# An antibody Fv against a Methanothermobacter YlbF family regulator

The binder covers a largely helical surface of this YlbF family regulator, where a hydrophobic patch lies among charged side chains.

Target sequence: MVIDPRFYKEQVEELGIEGIEIDPSSEEEALRILREVEDAIRNLKRIRYNLHMDMRLIRREYLEKMRDPDIRGDVKRRRALMDERDNLLGPYEGVDRIIDTLLEQLEEASIFLREYAGLEIASTEEW

Starting binder: VH: QVQLQESGPGLVKPSETLSLTCTVSGFSISLEFWHWVRQAPGKGLEWLGVILGNIGTRYNTPFTSRLTISVDTSKNQFSLKLSSVTAADTAVYYCARDEYLPLEHWGQGTLVTVSS VL: EIVLTQSPDFQSVTPKEKVTITCRASQSVRNKLHWYQQKPDQSPKLLIKHANQLESGIPSRFSGSGSGTDFTLTINSLEAEDAATYYCQQSLRTPTTFGQGTKLEIK

This is the structural model for those sequences.
Amino acid sequence: MVIDPRFYKEQVEELGIEGIEIDPSSEEEALRILREVEDAIRNLKRIRYNLHMDMRLIRREYLEKMRDPDIRGDVKRRRALMDERDNLLGPYEGVDRIIDTLLEQLEEASIFLREYAGLEIASTEEW
Amino acid sequence: QVQLQESGPGLVKPSETLSLTCTVSGFSISLEFWHWVRQAPGKGLEWLGVILGNIGTRYNTPFTSRLTISVDTSKNQFSLKLSSVTAADTAVYYCARDEYLPLEHWGQGTLVTVSS
Amino acid sequence: EIVLTQSPDFQSVTPKEKVTITCRASQSVRNKLHWYQQKPDQSPKLLIKHANQLESGIPSRFSGSGSGTDFTLTINSLEAEDAATYYCQQSLRTPTTFGQGTKLEIK
């Protein structure tokens, strides 16, 4: 049902974001780099959406397990299920943190490149 | 097996720049979180900053103006430069890797003494 | 910045005793609280991650509990080799922070 979080990390690696150099020497070059940055942002957001959907499925599955009358009244069993859930979510949270960090840096780069090229800072869905 | 090893001068003069390198073996430096932490003699642990691969850095607030963390991917190394040092910067410096937030891999530490 | 306050600062303990160390965060860190052991002249060693997950290779006498703001590290039957300084660390918010440390000594 859910995808292995290593697959999501591989998708992020395949974007080649570490190879994008934010060092324009002209407005034309700044616009070229900006398109590359915007493509990376779009792809990261798609990957993050799918990753978050898997994390939500995991959380919902464990919430339903904790509704069982035999579980609900047993503090030890509920705590064990919460621990199991959190252990399963950990690797997904790790990839999510990588994506969030990359998005933050790329959004800053986008603002810099737009200013360099003489473009107005656009209102985006992130506002 | 992941191994981290700090290297650099053990003695730095006041007002100069402290420069350390962490060499990573058994693991690629790309898209991983790499930390610097220090510990003054007889004191607790102090987080300095982190870098994601060769892209994103975050520095602890007191160090924002003096600290640079960088990566050399061809050598699988990351580095710390701390400018304008004083005796208060005397410490054991550790490099560390986090996996899903805790720092599970640490270097052996290297003592840097700031003295004239 | 999230401040972590450990208790006690120092404790002298007898082998085989149960030892409890606490860490209190100034605001919730959910389960992003980790415990380290540091012996003299050594690097810190991860014991417990995410409040209650025992790191591979760590003896089962160590356990962690808590969430939110109140966390506990427990050593169920202290051994002489457990004499060390123990630190908690939160990793939910940047800057990541450490507690001031708890030193355990053998009586």

HC and LC mark the binder's heavy and light chains, and numbering is sequential along each chain. All structures and outcomes are computed predictions, and none is confirmed by experiment.

Initially, HC L31, F33, L52 and I55 cover the patch around target I98 and L102, with salt bridges nearby. Each design modifies the parent, meaning the best design so far.

## CDR-H1 and the light-chain edge

Problem 1. What does HC E32→Y / LC N52→S / LC T96→L do?

Solution. Predicted binding is far weaker. In the parent, HC E32 forms a salt bridge with target K9, LC N52 grazes target D83, and LC T96 makes no lasting contact. The variant cannot be placed reliably, and no single swap can be blamed.

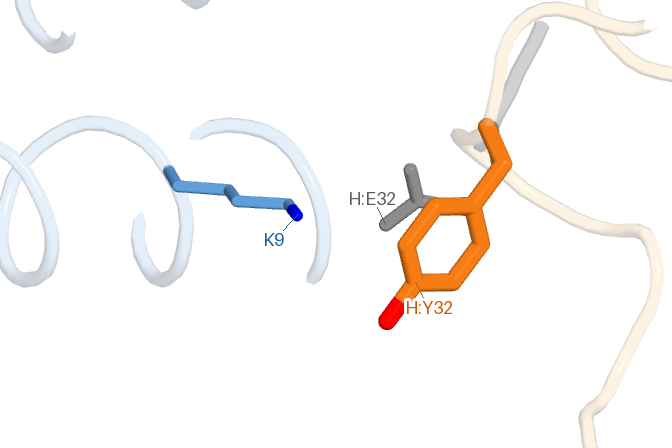
HC E32→Y beside target K9, with the old side chain gray, the new one orange and target residues blue. Throughout, dashed lines are the polar contacts of just the one model drawn; the text counts only contacts that most of the models share.

Problem 2. How does HC L31→Y / HC L101→W fare?

Solution. It is level by the score, so the parent stays. HC Y31 keeps the leucine's packing against target E13, E18 and L102, loses V12, and hydrogen-bonds to the backbone of I17 and E18. HC W101 adds target E93 to its R97 contact, while HC I55 leaves target I17. Gains and losses may cancel.

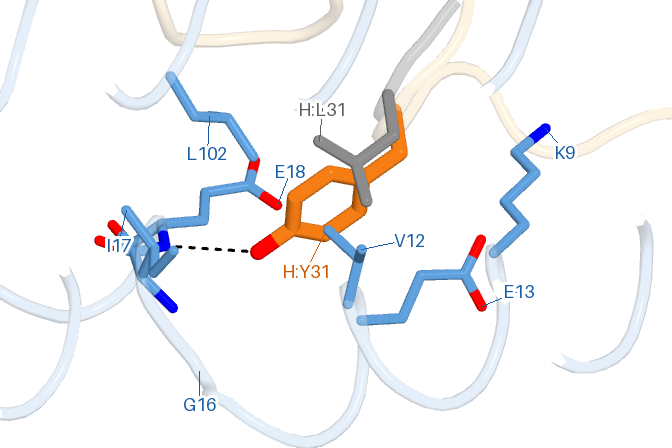
HC L31→Y among target V12, E13, I17, E18 and L102.

Problem 3. What follows from HC E32→Y / LC K32→F?

Solution. The design is far inferior by the score. Uncharged rings replace the salt-bridge partners of target K9 and E93, and no dependable pose emerges. HC E32→Y also appeared in design 1, but neither design isolates it.

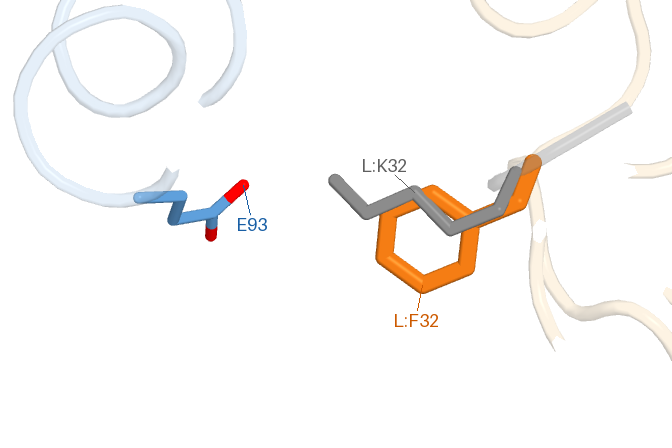
LC K32→F beside target E93.

## CDR-H2 and its neighbouring loops

Problem 4. How does HC F33→Y / HC L52→S / LC N31→Y compare?

Solution. Predicted binding is much weaker, and the pose is uncertain. In the parent, HC F33 lies against target R97, I98 and T101, and HC L52 against target I98, T101 and L102. LC N31 only brushes target D83. Adding polarity over the hydrophobic patch is a plausible cause, though the swaps are not separated.

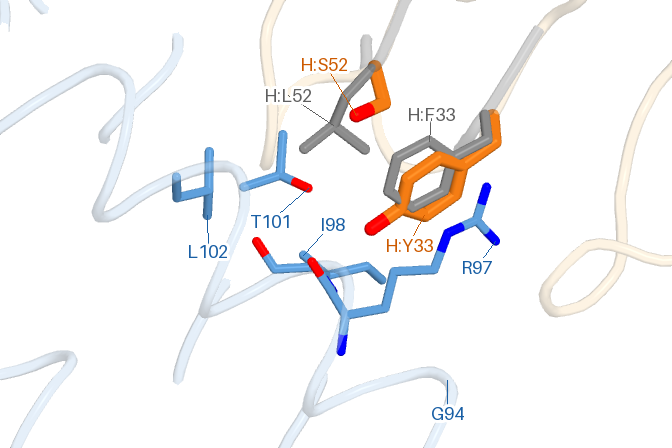
HC F33→Y / HC L52→S, overlaid on the parent's pose, with target R97, I98, T101 and L102.

Problem 5. What is the effect of HC R58→T?

Solution. Predicted binding is about the same, and the swap is not kept. Threonine gives up the salt bridge to target E104, and HC I55 loses target I17. Those contacts appear to contribute little.

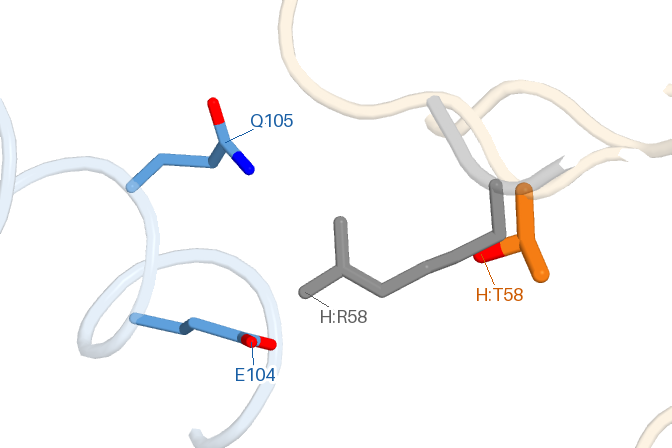
HC R58→T near target E104 and Q105.

Problem 6. What comes of HC E32→Y / HC L101→I?

Solution. This design is superior by the score and becomes the parent. HC Y32 only skims target K9, the former salt-bridge partner, and HC I101 loses the leucine's contact with target R97. Elsewhere, the HC L31 backbone gains a hydrogen bond to target K9, and HC I55 trades target E18 for L106.

The benefit may come from this resettling, with neither swap credited alone. Evidently HC Y32 can be tolerated, so the losses in designs 1 and 3 probably involved its companions.

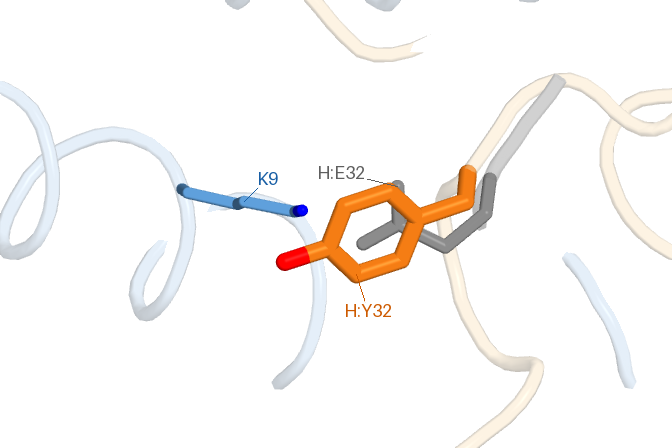
HC E32→Y next to target K9.

Problem 7. Where does HC F33→Q / LC K32→R stand?

Solution. By the score it is far inferior, with no trustworthy pose. Arginine retains the charge that paired LC K32 with target E93, whereas glutamine removes the ring covering target R97, I98 and T101. The lost ring is the likelier cause, though unproven.

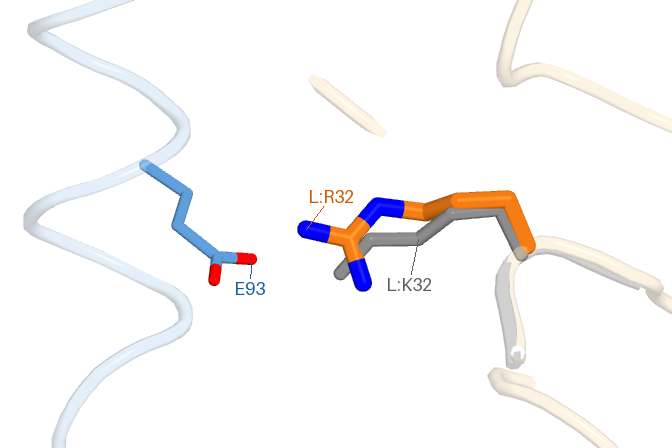
LC K32→R, overlaid on the parent's pose, beside target E93.

## The rim of the heavy-chain footprint

Problem 8. What does HC S30→K change?

Solution. Predicted binding becomes far weaker. Serine hydrogen-bonds to target E18, while lysine makes only glancing contact with target K9, E13 and E18. The pose shifts, separating HC L31 from target E18 and HC I55 from target L106. A positive charge looks attractive near two glutamates, but this site seems to need serine's short reach.

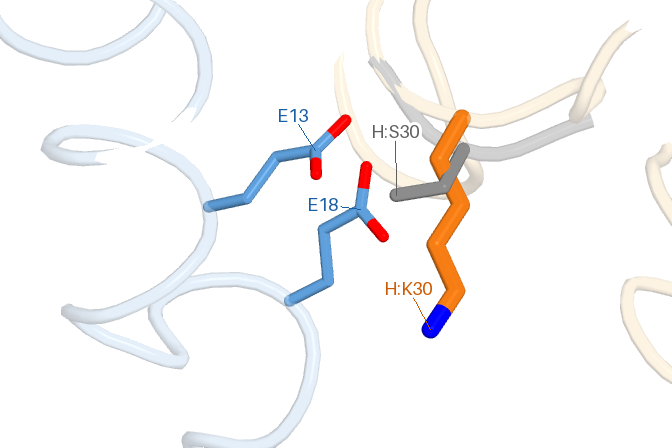
HC S30→K near target E13 and E18.

Problem 9. How does HC Y100→F fare?

Solution. The score shows little difference, so tyrosine stays. Without its hydroxyl, the ring moves its contacts from target G90 and P91 to P91, G94 and V95. HC N54 gains hydrogen bonds to target E18 as HC L31 loses one, and some packing is exchanged nearby. The hydroxyl appears dispensable.

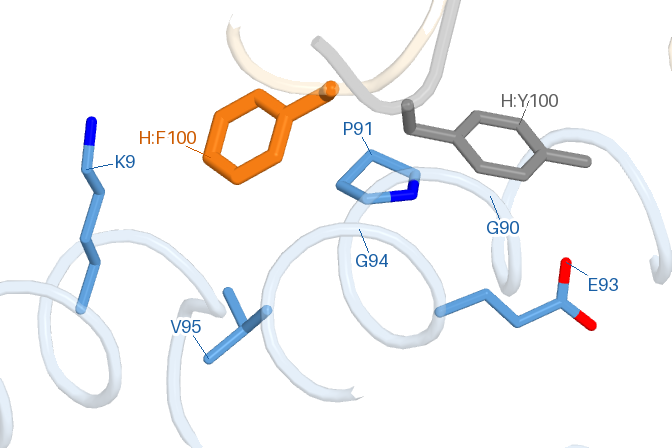
HC Y100→F with target G90, P91, G94 and V95.

Problem 10. What results from HC G56→Y?

Solution. Predicted binding is stronger, making this the new parent. Glycine hardly reaches target T101 and Q105, but tyrosine rests against both, probably covering helix surface that was left bare. HC Y32 also settles against target K9, and the HC E99 backbone hydrogen-bonds to target R97. The gain comes despite HC L52 leaving target I98 and the loss of the salt bridges to target E93 and E104.

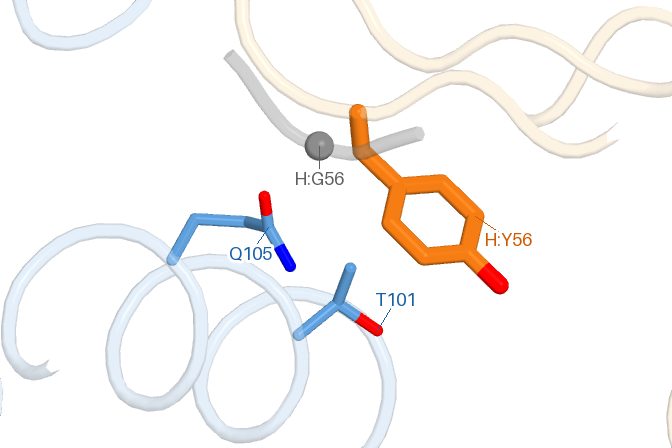
HC G56→Y beside target T101 and Q105.

## The central helix and its flanks

Problem 11. How does HC F33→Y / HC E99→K compare?

Solution. It is far inferior by the score and cannot be positioned with confidence. HC E99 formed a salt bridge with target K9, so lysine would set like charges together. HC Y33 adds a hydroxyl where the ring meets target R97, I98 and T101, as in design 4. Either swap or both could be responsible.

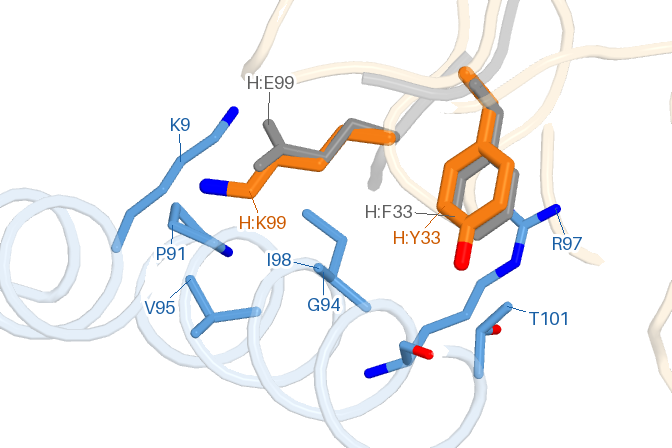
HC F33→Y / HC E99→K, overlaid on the parent's pose, with target K9, R97, I98 and T101.

Problem 12. What does LC S91→T do?

Solution. Predicted binding is essentially unchanged, and the parent stands. Neither side chain consistently reaches the target, which may explain the tolerance. HC Y32 loses its packing against target K9 at no evident cost.

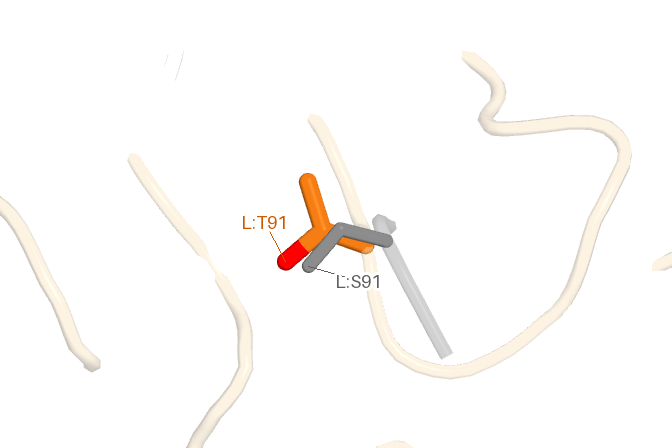
LC S91→T, with no target residue near enough to draw.

Problem 13. What is the effect of HC L52→V?

Solution. The swap leaves predicted binding much weaker. Leucine presses against target T101 and L102, while valine, one carbon smaller, merely grazes I98. HC Y56 also loses target Q105, and the restored bridge from HC R58 to target E104 does not compensate. This position seems to require reach as well as hydrophobicity, which also fits the serine in design 4.

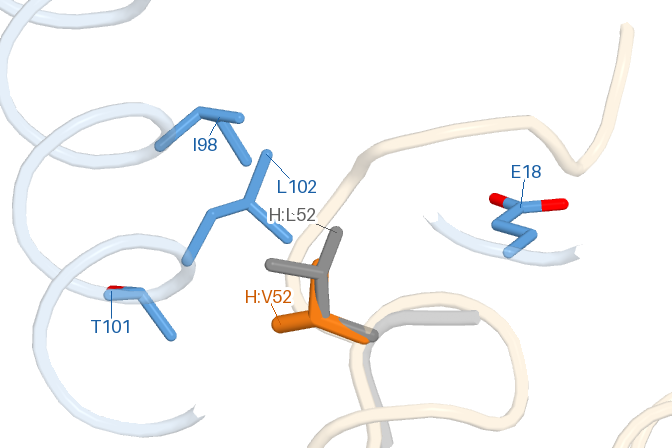
HC L52→V among target I98, T101 and L102.

Problem 14. Where does HC F33→T stand?

Solution. It is inferior by the score. Broad contact with target R97, I98 and T101 shrinks to a light touch on I98. HC L52 regains target I98, and hydrogen bonds form from HC Y32 to target K9 and from HC N54 to target E18. These apparently cannot replace the ring's packing.

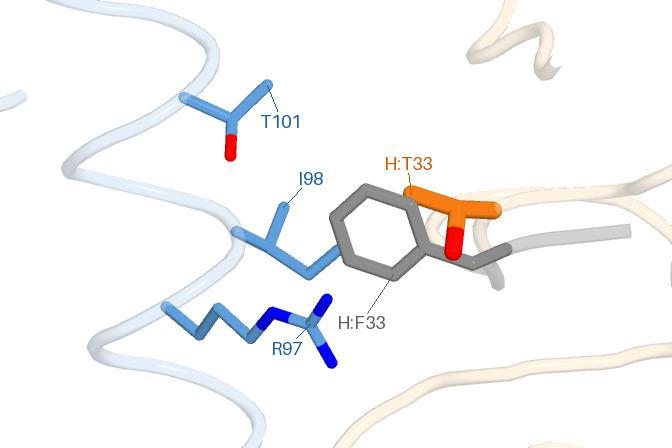
HC F33→T with target R97, I98 and T101.

Problem 15. What follows from HC N54→T / HC I55→L / LC N52→R?

Solution. Predicted binding is stronger, and all three swaps are kept. HC T54 hydrogen-bonds to the backbone of target E18, a residue the asparagine only brushed. HC L55 covers target Q105 and L106 as isoleucine did. LC R52 reaches from a previously idle position to form a salt bridge with target D83, although it also approaches the positive target R79. The new polar contacts may explain the gain, but their shares are unknown.

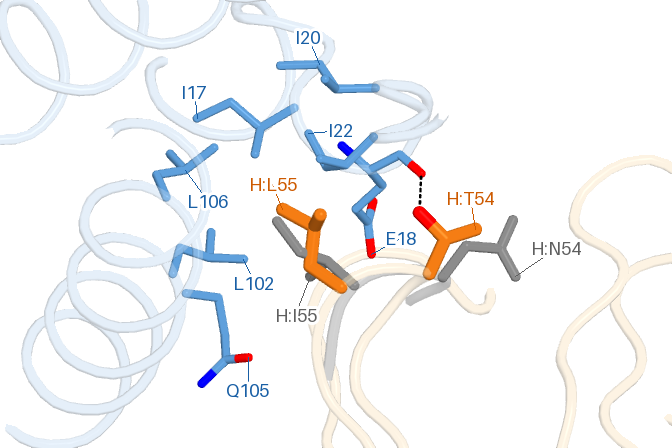
HC N54→T / HC I55→L near target E18, Q105 and L106.

## The whole interface

Design 15 is the best overall, far superior to the start by the score. It carries HC E32→Y / HC N54→T / HC I55→L / HC G56→Y / HC L101→I / LC N52→R.

Final binder: VH: QVQLQESGPGLVKPSETLSLTCTVSGFSISLYFWHWVRQAPGKGLEWLGVILGTLYTRYNTPFTSRLTISVDTSKNQFSLKLSSVTAADTAVYYCARDEYIPLEHWGQGTLVTVSS VL: EIVLTQSPDFQSVTPKEKVTITCRASQSVRNKLHWYQQKPDQSPKLLIKHARQLESGIPSRFSGSGSGTDFTLTINSLEAEDAATYYCQQSLRTPTTFGQGTKLEIK

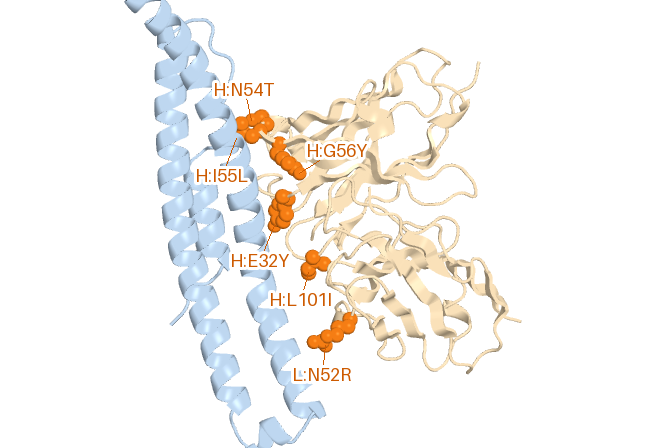
The final complex, with the target pale blue, the binder pale orange and side chains that differ from the start as orange spheres.

The predictions favor close packing along the target helix from R97 to L106: phenylalanine at HC 33, leucine at HC 52, tyrosine at HC 56 and an aliphatic side chain at HC 55. Beside this core, they favor a large hydrophobic residue at HC 31 and short hydrogen-bonding residues at HC 30 and HC 54, facing target E18. Either tyrosine or phenylalanine serves at HC 100, over target P91.

The best design also pairs HC D98 with target R97, HC E99 with target K9 and LC R52 with target D83, though none of these bridges is tested alone. Those to target E93 and E104 appear optional. The predictions argue against shrinking HC 33 or HC 52 and against lysine at HC 30. Less certainly, since the evidence comes from combined swaps, they also disfavor added polarity at HC 33 and a reversed charge at HC 99.